Fitting a minibinder to a DUF1820 protein

How can a small protein grip a surface that mixes oily, polar and charged groups? It has to shield the oily ones from water without leaving the others short of partners. The target posing this problem is a DUF1820 domain-containing protein from a Gammaproteobacteria bacterium, and the binder has 90 residues.

Target sequence: MADDKKHVYRIYFHNQGQIYEVYAHSIYQSDLYGFVEIEDYVFGEKSQMVIDPSEDKLRTEFAGVQRSFIPIHAIVRVDEVEKEGTAKITDSAGATVTPFPLPMPDKKG

Starting binder: DSLFIVMSTEESRSRGEITISATVRIRAGGQEELVFLLANRDEFTRSLQSASARVVRRKMRRAAGEPVEVEPVASEQLSDNEFRFTFRVR

All structures and effects on binding here are computed rather than measured, and reflect a prediction model's judgment of the interface. Each mutant is compared with the template, the best design so far. All changes are in the binder, which starts without a reliably predicted position on the target.

Problem 1. What do F4→E and M7→F, both in the first strand, do?

Solution. Their predicted effect is negative. Neither mutant nor template docks convincingly, so contacts cannot explain why.

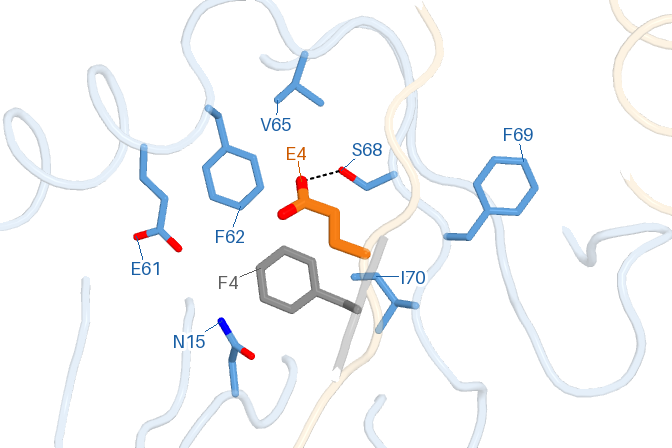
F4→E near target F62 and I70, with the old side chain gray, the new orange and target residues blue. Dashes in these pictures mark polar contacts in a single prediction; the description keeps to bonds found in a majority of the models.

Problem 2. How does V55→A, in the helix, fare?

Solution. It is predicted to stabilize the complex and becomes the template. The binder now has a defined position, with its A55 against target R67. The smaller side chain may let the helix settle closer.

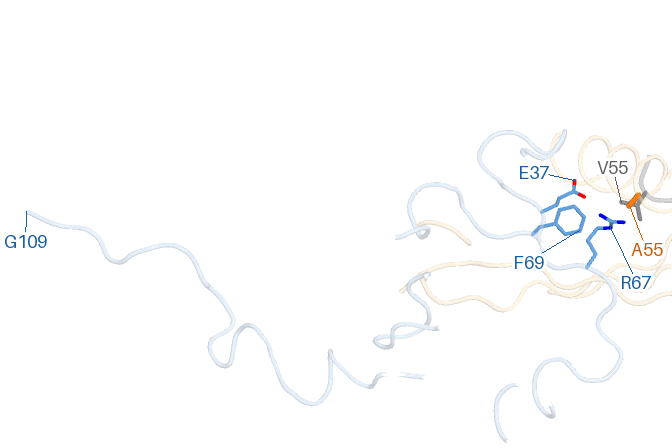
V55→A near target E37, R67 and F69.

Problem 3. What follows from M7→Q?

Solution. The predicted effect is negative. Binder M7 makes backbone hydrogen bonds with target Q66 and R67 and rests against R67 and F69, whereas the mutant cannot be placed reliably. A polar amide probably suits that aromatic neighbor less than methionine does.

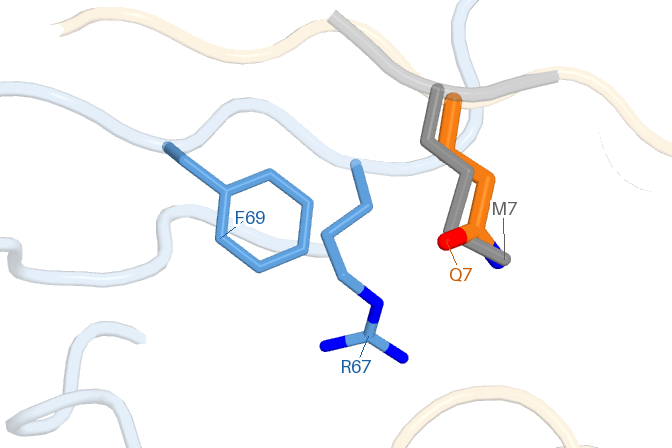
M7→Q overlaid beside target R67 and F69.

Problem 4. What about S2→L, in the opening loop?

Solution. This change is predicted to destabilize the complex. Serine only grazes the target, while leucine lies against target F13, N15, I70, P71 and A74. However, binder M7 loses target F69, and binder K59 loses its hydrogen bond to target Q66. These losses may outweigh the new packing.

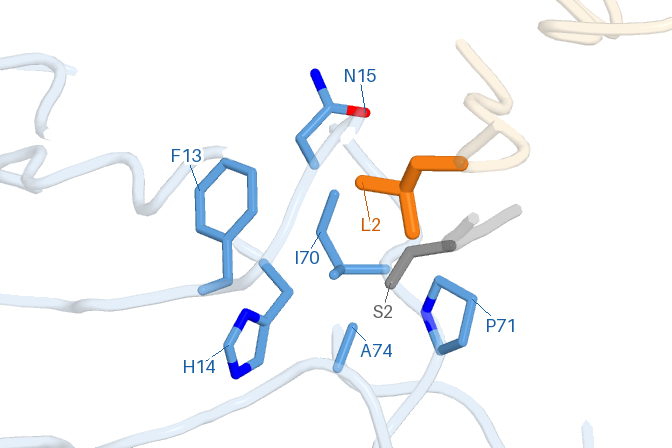
S2→L near target F13, N15, I70, P71 and A74.

Problem 5. How do the first-strand changes F4→G and T9→R fare?

Solution. The predicted effect is strongly negative, and the docking becomes uncertain. In the template, F4 meets target F62 and I70, and T9 hydrogen-bonds to target Q66. Glycine removes a hydrophobic side chain and arginine adds bulk and charge, so either could be responsible.

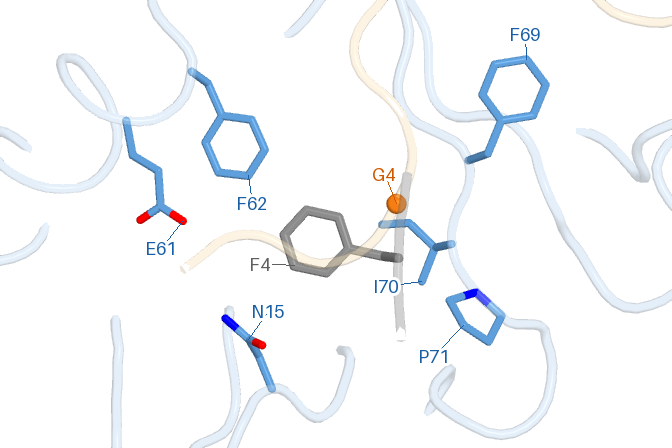
F4→G near target F62 and I70.

Problem 6. What happens with L3→I in the first strand and K59→R in the helix?

Solution. The predicted effect is positive, and both are kept. Isoleucine, which favors strands, nestles against target F35 where leucine only brushed it. Arginine retains the hydrogen bond to target Q66. Their contributions cannot be separated.

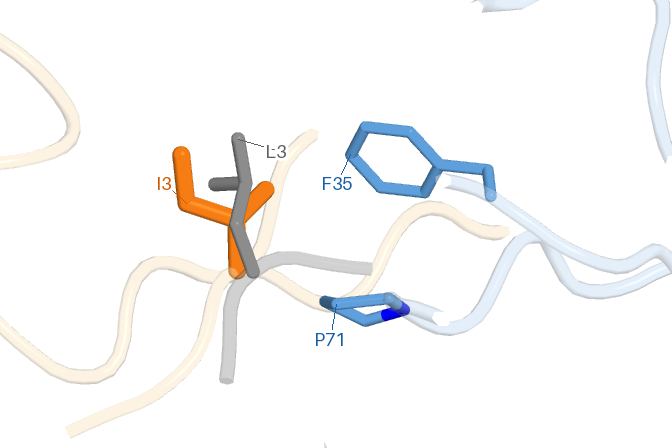
L3→I near target F35 and P71.

Problem 7. What comes of pairing T9→H with the helix change A51→K?

Solution. The pair is predicted to destabilize the complex greatly, leaving no dependable placement. Binder T9 had hydrogen-bonded to target Q66, while binder A51 sat lightly by target D31, L32, E37 and F69. Lysine may be too large despite the nearby acids, though histidine could also be at fault.

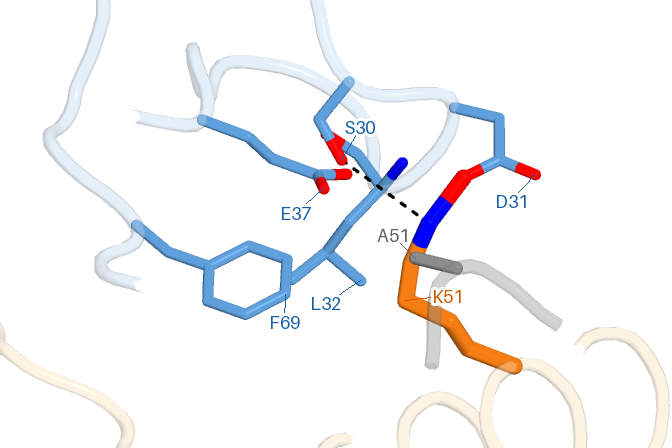
A51→K near target D31, L32, E37 and F69.

Problem 8. What does R54→A do in the helix?

Solution. It is predicted to stabilize the complex and is carried forward. Alanine still touches target D31 but gives up a salt bridge to it and a hydrogen bond to the target Q29 backbone. Binder R59 takes over salt bridges to target E39 and D40 from binder R58 and R62, suggesting a more favorable arrangement of charges.

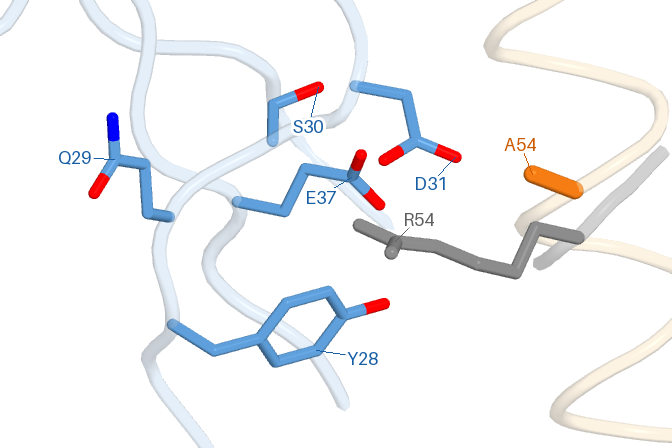
R54→A near target Q29 and D31.

Problem 9. How does S8→Q, in the first strand, compare?

Solution. The predicted effect is about neutral, and serine stays. Glutamine replaces glancing contacts with packing against target G64 and V65 and a hydrogen bond to the target A63 backbone. Immobilizing a flexible side chain may offset the gain.

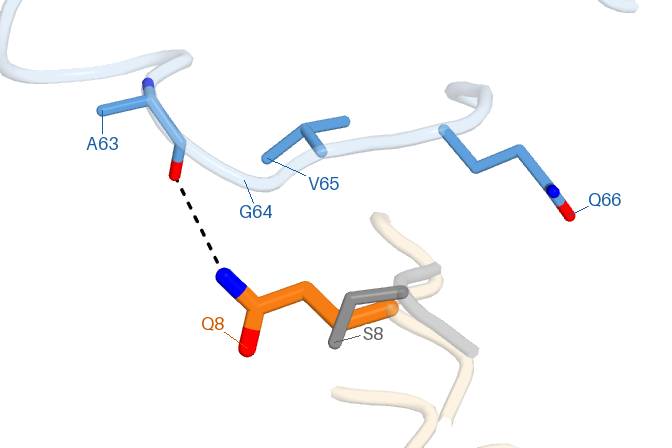
S8→Q near target A63, G64 and V65.

Problem 10. What about G29→A, in the second strand?

Solution. Its predicted effect is positive, so it joins the template. Glycine skimmed target Q16, and alanine makes no lasting contact. Elsewhere, binder I3 gains target P71, binder A28 gains target Q16, and binder R27 trades its salt bridge with target E61 for a hydrogen bond to that residue's backbone. Alanine may act indirectly by stiffening the strand.

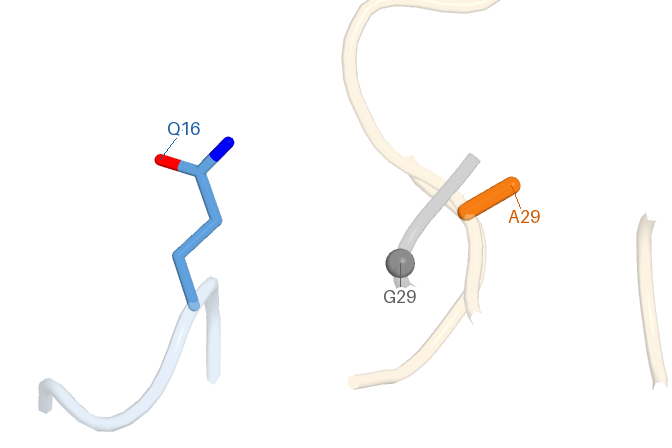
G29→A near target Q16.

Problem 11. What do M7→F and R59→K do together?

Solution. The predicted effect is strongly negative. Phenylalanine keeps methionine's partners, and binder T9 gains a backbone hydrogen bond to target Q66. But lysine scarcely reaches Q66, and binder I3 and F4 lose target P71 and N15, respectively. These modest shifts do not explain so large a drop.

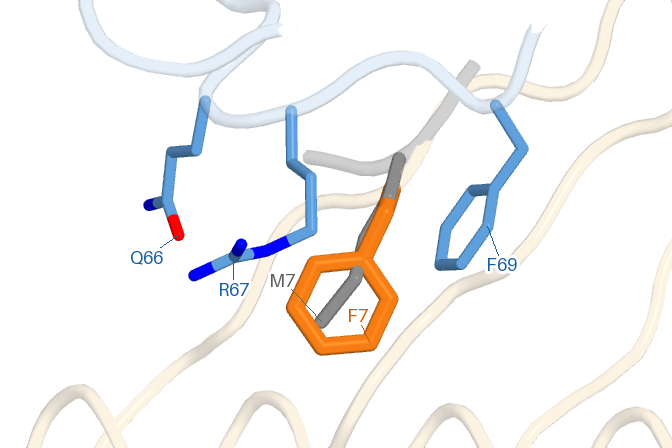
M7→F near target Q66, R67 and F69.

Problem 12. How does F4→Q with A51→M fare?

Solution. This mutant is predicted to destabilize the complex severely and has no clear docking. Binder F4 had lain among target F13, N15, F62, S68 and I70, and binder A51 against target D31 and L32. Polarity at the first site and crowding at the second are both plausible causes.

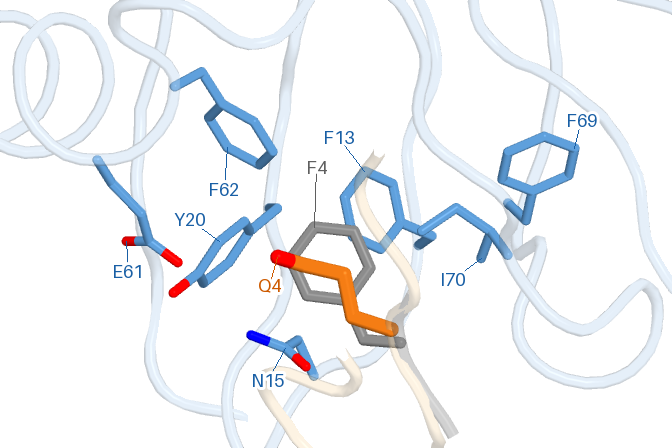
F4→Q near target F13, F62 and I70.

Problem 13. What follows from the helix changes R58→Y and R59→T?

Solution. Their predicted effect is negative. Tyrosine touches target E39 but lacks arginine's salt bridge to it and contact with target Y28. Threonine leaves target Q66 to hydrogen-bond with target E39 and R67. Removing two positive charges beside an acidic patch probably costs more than the new bonds return.

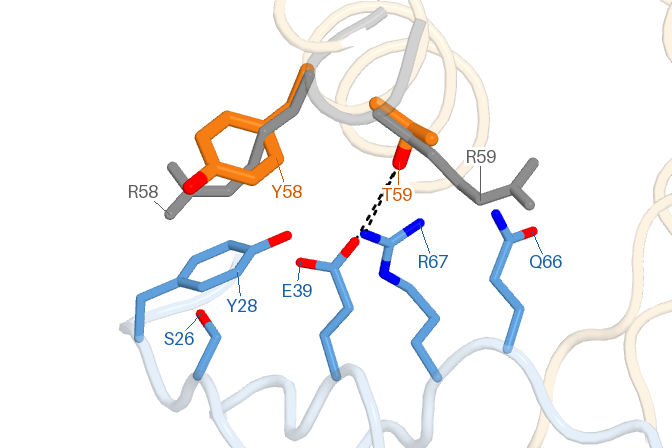
R58→Y and R59→T near target Y28, E39, Q66 and R67.

Problem 14. What does M7→Q do in the current template?

Solution. It is again predicted to destabilize the complex. The backbone bonds to target Q66 and R67 survive, but contact with target F69 disappears, and binder R59 leaves target Q66. New hydrogen bonds from binder T9 and R58 apparently cannot replace the lost packing.

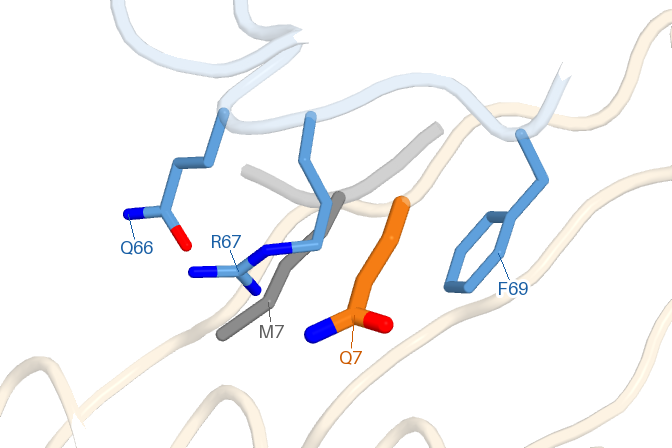
M7→Q near target Q66, R67 and F69.

Problem 15. What about I5→S and A28→T, in the first and second strands?

Solution. The predicted effect is strongly negative, with no trustworthy placement. Binder I5 had covered target F35 and F69 and paired with the latter's backbone, while binder A28 met target Q16. Serine probably covers those rings poorly, although threonine may contribute.

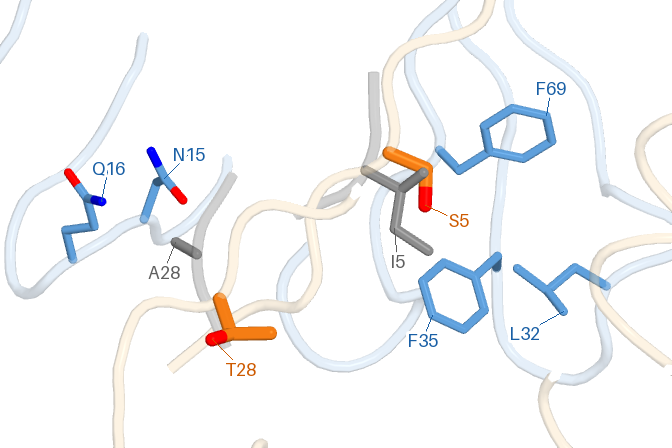
I5→S and A28→T near target Q16, F35 and F69.

Problem 16. How do F4→E and I5→T compare with the template?

Solution. They are predicted to destabilize the complex greatly, and the binder's position is unresolved. The original pair contacts target F13, F35, F62, F69 and I70. Burying a charge and a hydroxyl among these oily groups is likely to be costly.

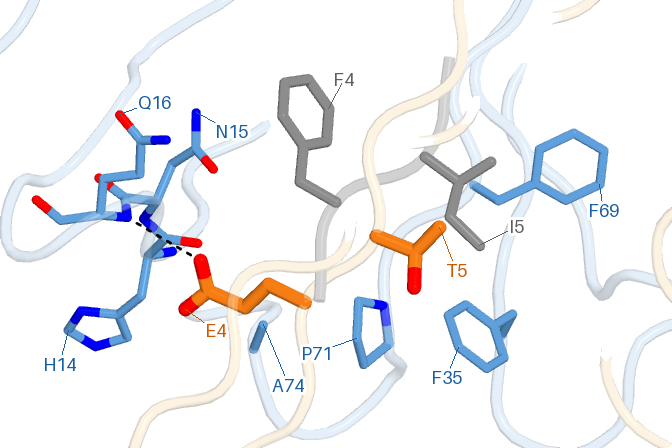
F4→E and I5→T near target N15, F35 and F69.

Problem 17. What happens with D1→S, at the chain's start, and F4→L?

Solution. The predicted effect is positive, and both are kept. Neither residue at binder position 1 holds a lasting contact. Leucine retains target F62 and I70 while releasing F13, N15 and S68. An aromatic ring thus seems unnecessary here, though neither change can be credited alone.

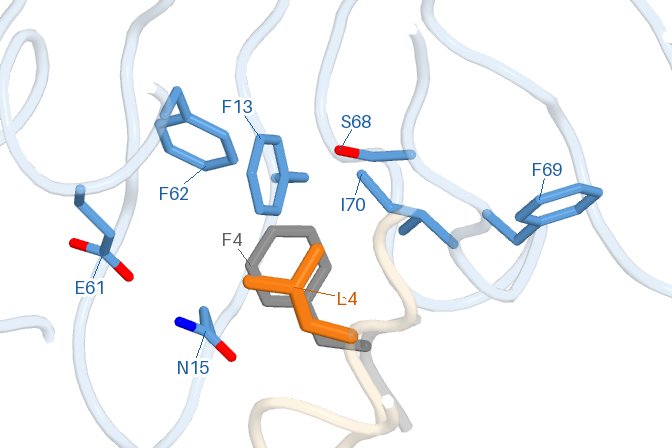
F4→L near target F13, F62 and I70.

Problem 18. What does F44→L, in the helix, do?

Solution. It is predicted to destabilize the complex. Phenylalanine leans on target L32, while leucine makes no persistent contact, probably because its reach is shorter.

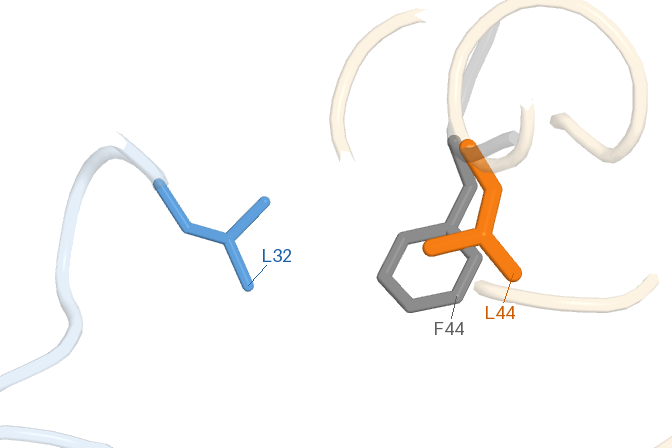
F44→L near target L32.

Problem 19. How does R27→L, in the second strand, fare?

Solution. Predicted binding is essentially unchanged, and arginine stays. Leucine loses the hydrogen bond to the target E61 backbone and only grazes that residue. New contacts from binder L4 to target N15 and binder V6 to target F62 may compensate.

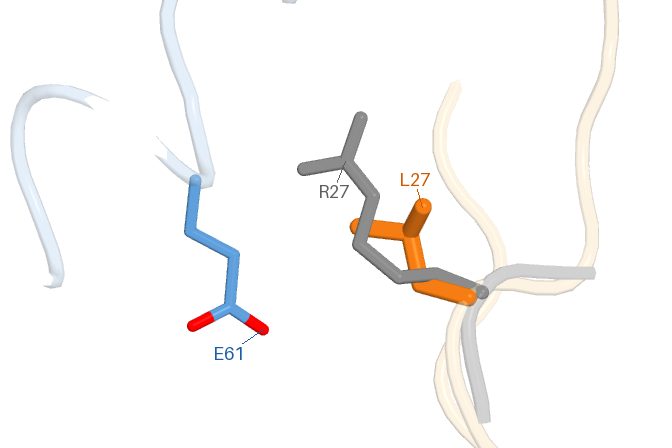
R27→L overlaid beside target E61.

The best design is mutant 17, which carries D1→S, L3→I, F4→L, G29→A, R54→A, V55→A and K59→R. It is predicted to bind far better than the start, with a confidently modelled interface.

Final binder: SSILIVMSTEESRSRGEITISATVRIRAAGQEELVFLLANRDEFTRSLQSASAAAVRRRMRRAAGEPVEVEPVASEQLSDNEFRFTFRVR

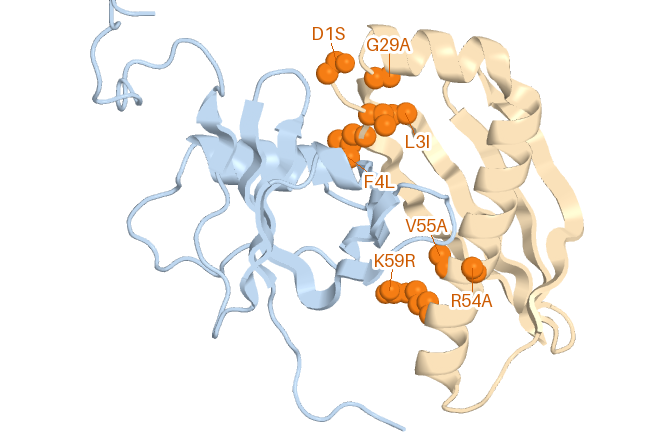
The final complex, with the target pale blue, the binder pale orange and side chains that differ from the start as orange spheres.

The predictions favor a binder strand whose backbone pairs with target Q66, R67 and F69 and whose side chains are hydrophobic. Binder I3 covers target F35 and P71, binder L4 meets target F62 and I70, and binder I5 and M7 share target F69. On the binder's helix, they favor phenylalanine at 44 to reach target L32, small residues at 51, 54 and 55, and arginines at 58 and 59 facing target E39 and D40. Alanine is preferred to glycine at binder position 29, while positions 8 and 27 tolerate the alternatives tried.

The predictions disfavor leucine at binder positions 2 and 44 and glutamine at 7. On the less certain evidence of paired changes, they also disfavor polar residues at 4 and 5, glycine at 4, bulk at 9 and 51, and removing the positive charges at 58 and 59.